# A minibinder against a plasmid stabilization protein

The surface covered by the binder consisted of one face of a target helix, the loop that follows it and a short stretch of strand. It was largely nonpolar, with an aspartate on the helix and an arginine in the loop. The target was a plasmid stabilization protein from Candidatus Kaiserbacteria. All structures and binding outcomes reported here were computed, and none was measured.

Target sequence: MKLRLIPQATQDLHDIRAYLVPHSSSGAEHVRLAIESTIDLLALFPGIARNTDIEDVRVILVTSYPYLVYHRLTKKEVVVIHVRHSSRDFPTSSELERQ

Starting binder, 85 residues: SEEEDIAFLRSAVAEFEGVVEKLRGSLSPEDLKEFQEAAAELQRYLEELDRDPNPELFEEARAFLLKQAFKLEKKYKEIIARAAQ

A model of the two together, with the target as the first chain:
């Protein structure tokens, strides 16, 4: 299946990197790779993500890191619309359960 | 609901099986066997969930699927990189 990022999603990735690099360059790279791997997984297995309350919008948690990949699924493509930290300071499971 | 969650798991398992089949000619015999065995295990999870919808079993099946899907995705990337040479 085709994979596309809208401009907002690309900006989200830039913002995440800009936030992380001053704290740890290697940590920022590990997060980037984890997000990229999760997004590539969606291109192969679009059905593996969970639904949200918004029609055609799905979400998947990035492996090992507290980031969520929001995407829209059509017949032909996966469209990544947001990549967001699961919480403001420290991710908690409670924020993931609010949906 | 539990029924909706199991239905999504079943759909994701079908997608996993489909990708394994699409890559059959490109996977090593060892990798193909590993992923076919993983698919068989996932079908056993689905059969057991059909008999006894159990949240702990569902999460176990989902965790196993995610682990196997990640392995298959890495092999897919290797195949694509090799083909691009």
């Amino acid at each position: 299946m085709k994979l596309r990022l809208i401009p907002q999603a690309t900006q989200d990735l830039h913002d995440i990197r800009a936030y992380l690099v001053p704290h740890s360059s290697s940590g920022a790279e590990h997060v980037r790779l984890a997000i990229e791997s999760t997004i590539d997984l969606l291109a192969l297995f679009p059905g593996i993500a969970r639904n949200t309350d918004i029609e055609d919008v799905r979400v998947i948690l990035v492996t090992s890191y507290p980031y969520l990949v929001y995407h829209r699924l059509t017949k032909k493509e996966v469209v990544v619309i947001h990549v967001r930290h699961s919480s403001r300071d420290f991710p908690t499971s409670s924020e993931l359960e609010r949906q | 609901s539990e029924e909706e969650d199991i239905a999504f798991l079943r759909s994701a398992v079908a997608e996993f099986e489909g990708v394994v089949e699409k890559l059959r000619g490109s996977l090593s015999p060892e990798d193909l066997k590993e992923f076919q065995e993983a698919a068989a295990e996932l079908q056993r999870y689905l059969e057991e969930l059909d008999r006894d919808p159990n949240p702990e079993l569902f999460e176990e099946a989902r965790a196993f699927l995610l682990k196997q899907a990640f392995k298959l995705e890495k092999k897919y990337k290797e195949i694509i990189a090799r083909a691009a040479q």

The binder presented helices 1 and 3 to this surface. Its E15, F16, V19, A69 and L72 surrounded target F45, while its L65 and L66 met target I48. Binder E73, Y76 and K77 lay along the target helix near D40 and L44. Each variant was made from, and compared with, the best design up to that point, called the parent. All mutations were in the binder.

## The loop around target R50

F8Y, in helix 1, gave a large predicted gain. The phenylalanine had only grazed target G47, whereas the tyrosine lay against target I48 and R50 and formed a hydrogen bond to the I48 backbone. The added hydroxyl probably anchored the ring to the loop, whose backbone offered a polar partner. This variant became the parent.

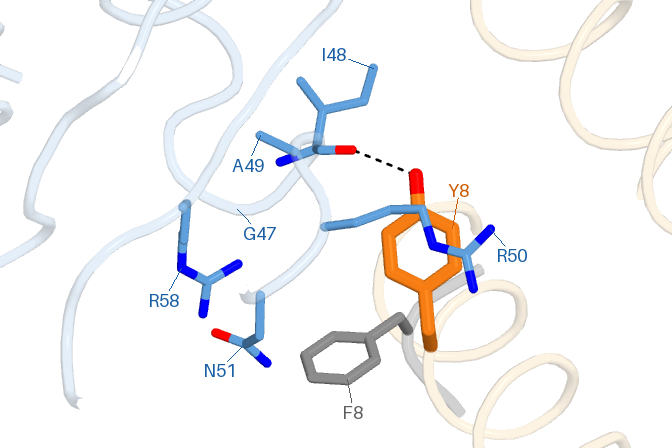
F8Y beside target G47 to N51 and R58, with the old side chain in gray, the new one in orange and target residues in blue. These views use one predicted model apiece and draw its polar contacts as dashes; the text counts only contacts that most of the models share.

The combination of Y8D, F58Y, L66K and K77N was far inferior by the score, and the binder could not be placed reliably. In the parent, Y8 and F58 had touched target R50, L66 had covered target I48, and K77 had formed a salt bridge with target D40. Putting a lysine against an isoleucine and removing an ion pair were plausible costs, but the four effects could not be separated.

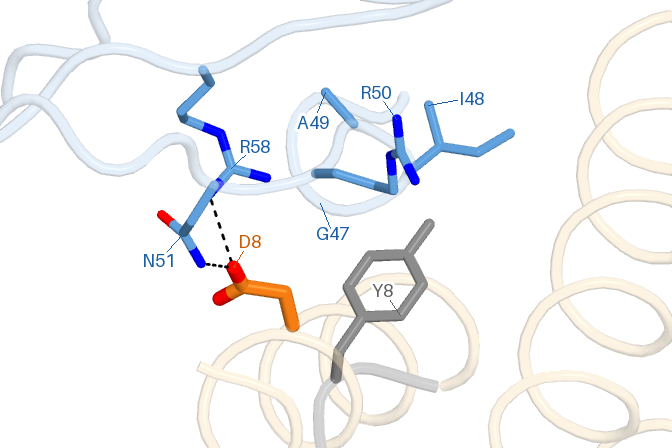
Y8D near target I48, R50 and N51.

D5E left the score essentially unchanged and was not kept. Both acids formed a salt bridge from helix 1 to target R50, suggesting that the flexible arginine accommodated either length.

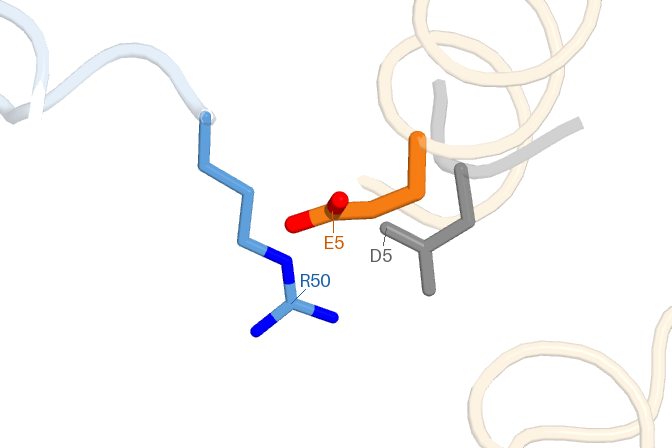
D5E opposite target R50.

With F58Q, in helix 3, came a large predicted loss. The phenylalanine had rested against target R50, while the glutamine made no lasting contact. Binder Y8 also gave up its hydrogen bond and its contacts with target I48 and R50, meeting target R58 instead. New hydrogen bonds from binder E4 and D5 to target N51 did not compensate. The ring at 58 may therefore have helped to position its neighbors on the loop.

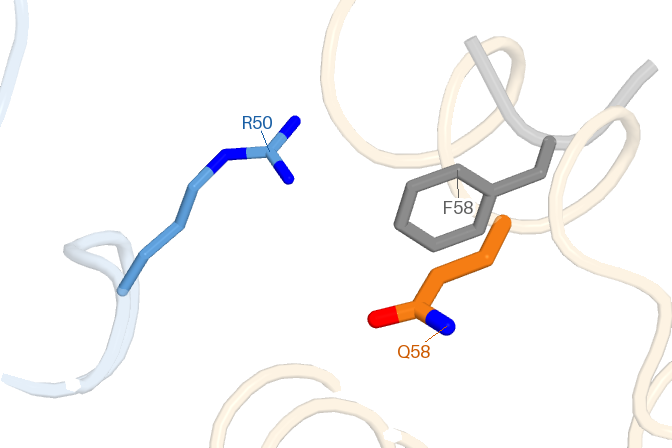
F58Q next to target R50.

## The patch from target L44 to I48

L66W, further along helix 3, was far inferior by the score. The leucine had contacted target I48, and the tryptophan kept that contact while reaching I60 and L61 on the target strand. However, binder E15 lost its packing against target G47 and a hydrogen bond to the I48 backbone. The bulky indole probably reached more surface at the expense of the fit between helix 1 and the loop.

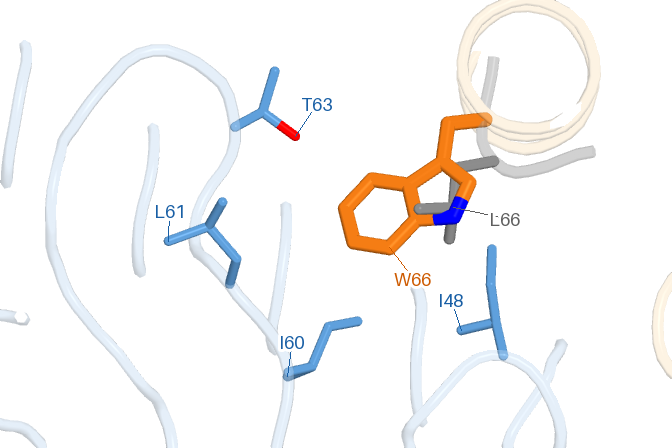
L66W among target I48, I60, L61 and T63.

Together, Y8A, E15P, R62N and A69P produced a large predicted loss, with no dependable model of the complex. The mutations removed the side chains through which Y8 and E15 bonded to the target loop, shortened the residue at 62 beside target R50, and replaced the alanine against target F45. Proline lacks the amide hydrogen needed within a helix, so both interface helices may also have been distorted.

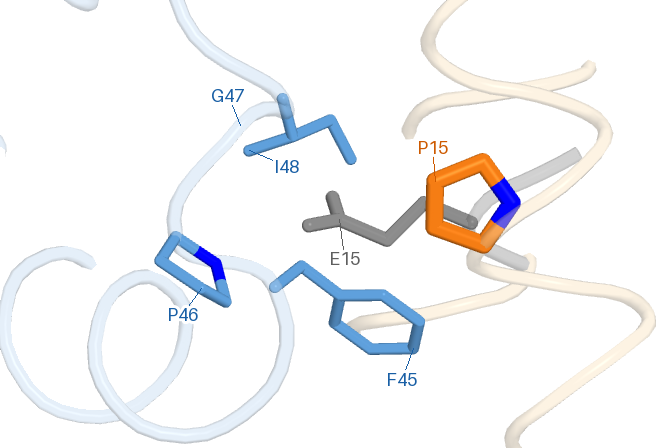
E15P near target F45 to I48, with the variant overlaid on the parent's pose.

Y76H, late in helix 3, was superior by the score. Both rings lay against target L44, so the contacts did not explain the difference. The smaller, more polar histidine may simply have suited this edge of the interface. It was carried forward with Y8.

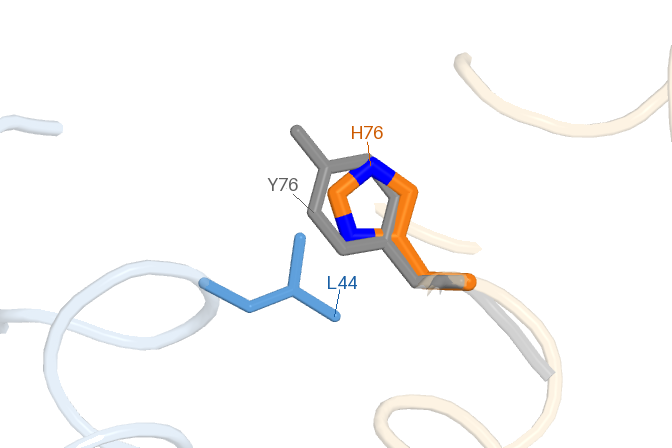
Y76H alongside target L44.

A69V led to a large predicted loss. The alanine had touched target F45, and the valine touched L41 as well, while binder F70 reached target T63. At the same time, binder E15 lost its G47 packing and I48 hydrogen bond, and binder F58 left target R50. Two extra methyl groups apparently sufficed to shift the binder at a point of close approach.

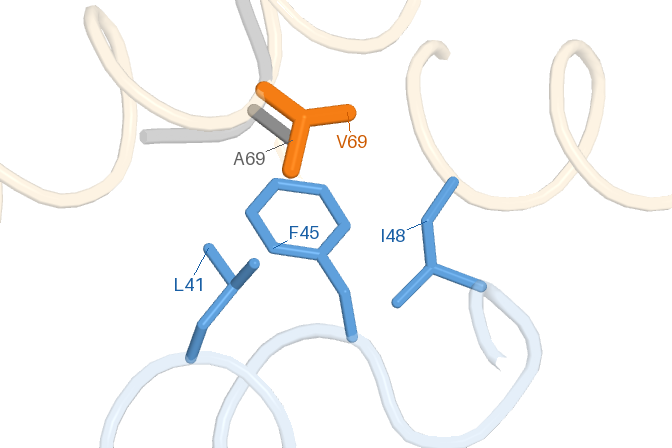
A69V facing target L41, F45 and I48.

The variant carrying E59K, L66P, A69L and H76Y was far inferior by the score, and its position on the target was uncertain. It put a positive charge where E59 had skimmed target R50, a helix-breaking proline opposite target I48 and a larger side chain against target F45. It also reversed Y76H. Any of these could have contributed.

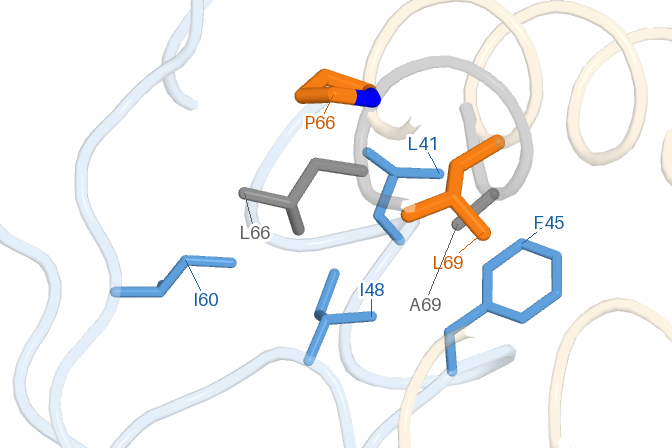
A69L and L66P with target L41, F45, I48 and I60.

For L65K, the result was a large predicted loss. The leucine had sat against target I48 from helix 3, and this single mutation left no reliable bound arrangement. A lysine there would probably have had to shed water against a nonpolar side chain that could not offset its charge.

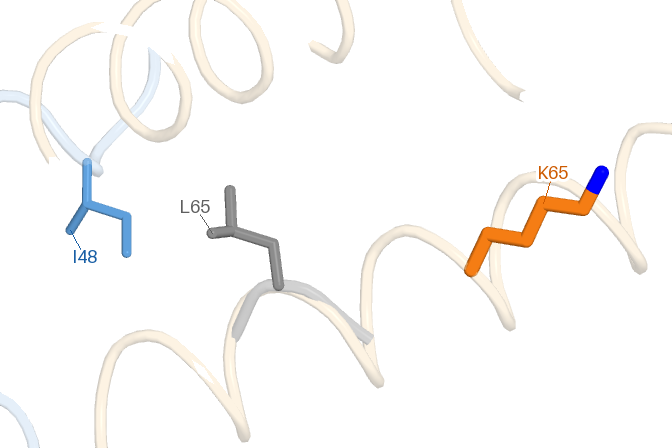
L65K beside target I48, with the variant superimposed on the parent's pose.

E15S, V19Y, L72I and K77Y, introduced together, were far inferior by the score and left the binding mode unresolved. In the parent, E15, V19 and L72 had all bordered target F45, with E15 also bonding to the backbone of target G47 and I48. Serine may have been too short to reach that backbone, and tyrosine too large for position 19. Tyrosine at 77 could not replace the salt bridge to target D40.

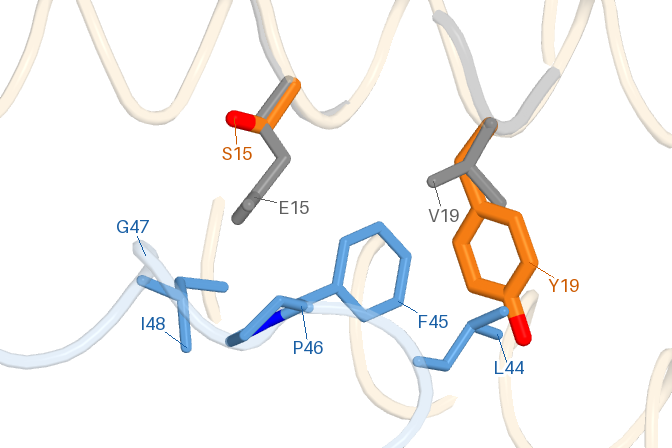
E15S and V19Y near target L44 to I48, shown on the parent's pose.

## The target helix and adjoining loop

Combining Y8M, F16M, A69R and F70W resulted in a large predicted loss, and the new contacts could not be assigned with confidence. Previously, Y8 had bonded to the target loop, F16 and A69 had flanked target F45, and F70 had covered target T38 and L41. An arginine in the space of an alanine was a likely obstacle, given the A69V result, although its effect was not isolated.

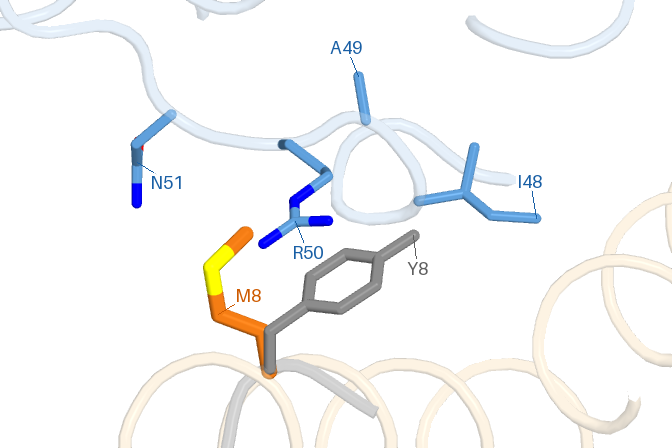
Y8M beside target I48 to N51, with the variant placed on the parent's pose.

A variant with F58V, F70L, E73D and H76W was far inferior by the score and yielded no trustworthy complex. It removed the aromatic rings that had met target R50 and target T38 and L41, and it enlarged the ring at target L44. The aspartate at 73 retained a negative charge near target D40 while offering less hydrocarbon to L41 and L44. Poorer packing along helix 3 was a plausible explanation.

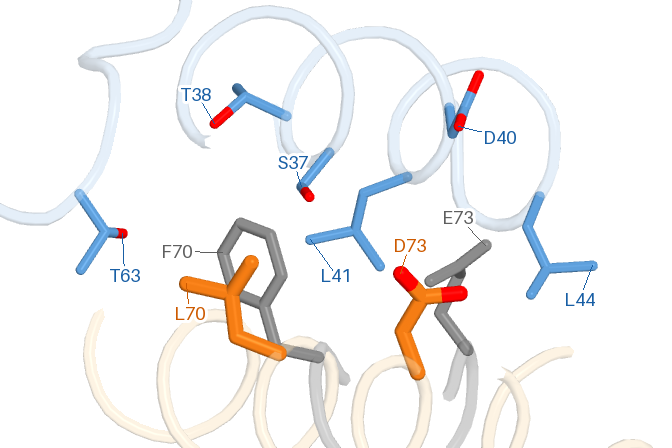
F70L and E73D opposite target T38, D40, L41 and L44.

A variant with Y8D, R62Y, F70Y and E73L was superior by the score. Binder Y62 kept the contact with target R50 without the like charge of R62, and it formed a hydrogen bond to the target I48 backbone. Y8 had made such a bond in the parent, whereas D8 bonded to target N51. Binder Y70 retained the contacts with target T38 and L41, adding a hydrogen bond to T38 and a contact with T63. L73 covered target D40, L41 and L44 as E73 had, but without placing one acid beside another.

Relief of two charge repulsions and the new hydrogen bonds probably outweighed what was given up, including the binder D5 salt bridge to R50 and the E15 bond to I48. No single mutation could be credited, and all four passed into the parent.

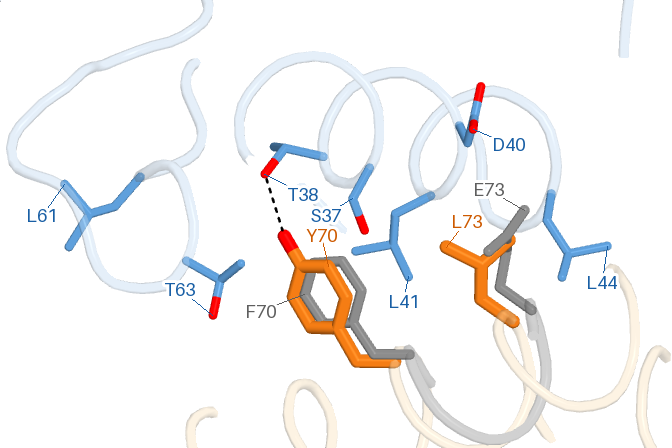
F70Y and E73L with target T38, D40, L41, L44 and T63.

The set E15K, L65I, L72A and L73Y gave a predicted loss. Binder K15 and A72 still touched target F45, but the hydrogen bond from position 15 to the G47 backbone was gone, and I65 scarcely reached target I48. Y73 kept target D40 and L41 but lost L44. Binder Y70 also parted from target T38, and K77 no longer lay closely against target D40. A new salt bridge from binder D8 to target R58 apparently did not offset these scattered losses.

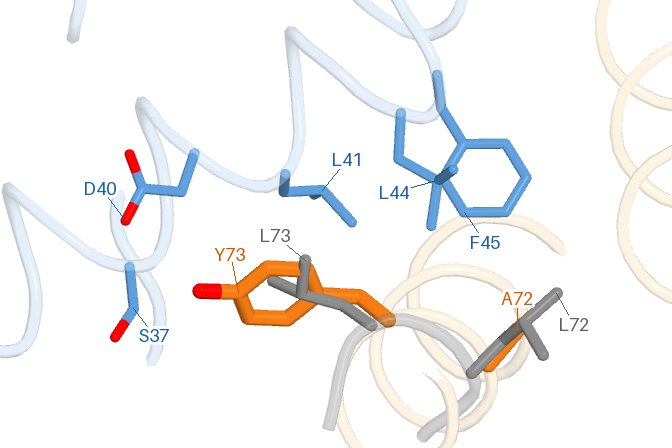
L73Y and L72A near target D40, L41, L44 and F45.

A69V, made this time in the parent containing Y62 and Y70, was far inferior by the score. The valine again added target L41 to the F45 contact, but no contacts were lost elsewhere, so they alone did not account for the result. Crowding, or the lower helix propensity of a β-branched residue, would fit the outcome in both backgrounds.

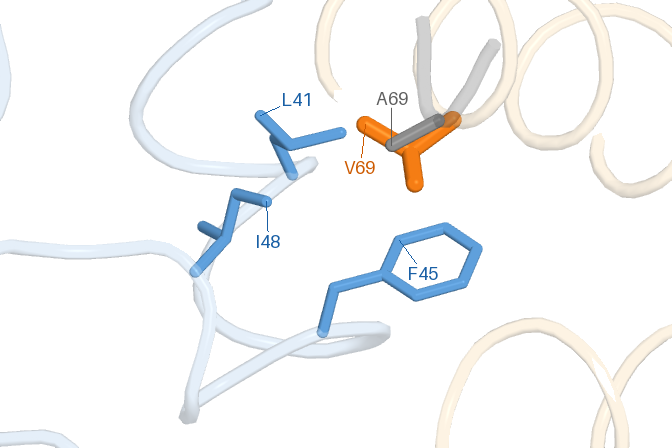
A69V among target L41, F45 and I48.

V19L, F58L, E59K and L73R jointly brought a large predicted loss. Binder L19 still met target L44 and F45, but F16 lost contact with F45. Neither L58 nor K59 engaged the target steadily, whereas F58 had brushed R50 and E59 had formed a salt bridge with it. R73 kept target L41 and L44 yet lost D40, despite their opposite charges, and binder Y70 left target T38. New contacts from binder D8, A12 and Y62 to target R58, G47 and I48, respectively, seemingly counted for less than those lost.

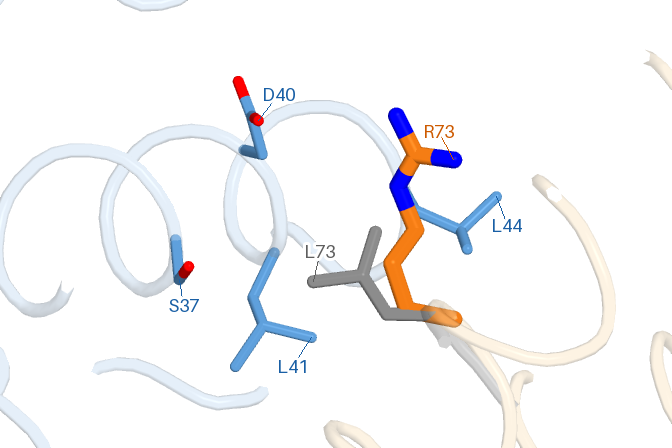
L73R opposite target S37, D40, L41 and L44.

## The whole interface

The best design carried F8D, R62Y, F70Y, E73L and Y76H relative to the start. It was far superior to the starting binder by the score, and its interface was predicted with confidence.

Final binder: SEEEDIADLRSAVAEFEGVVEKLRGSLSPEDLKEFQEAAAELQRYLEELDRDPNPELFEEAYAFLLKQAYKLLKKHKEIIARAAQ

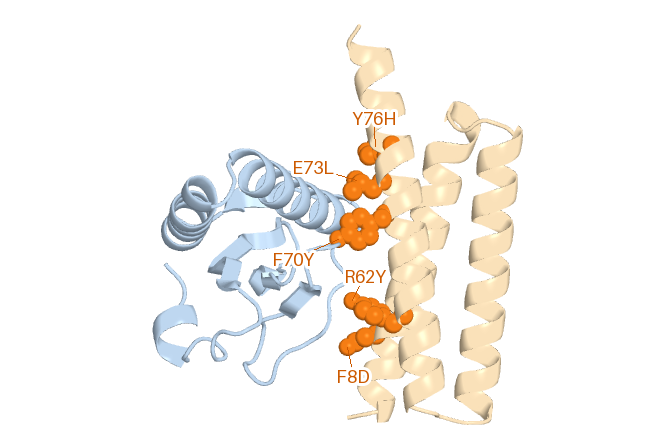
The final complex, with the target in pale blue, the binder in pale orange and side chains that differ from the start as orange spheres.

The predictions favored a closely fitted nonpolar center, with binder F16, V19, A69 and L72 around target F45 and leucines at 65 and 66 against target I48. Single mutations supported keeping 69 as small as alanine, 65 nonpolar and 66 moderate in size.

Around that center, they favored side chains that bonded to the target loop backbone: E15 to G47, and a tyrosine, at either 8 or 62, to I48. Target R50 was well served by aromatic rings and an acidic partner, with F58 important at least while Y8 was present. Along the target helix, the preferred design had Y70 at T38, L73 over L41 and L44, H76 at L44 and K77 paired with D40, although only the histidine was tested alone.

The predictions disfavored a charge at 65 and extra bulk at 66 or 69, even when that bulk touched more of the target. On the weaker evidence of combined mutations, they also argued against prolines in the interface helices and like charges beside target D40 or R50.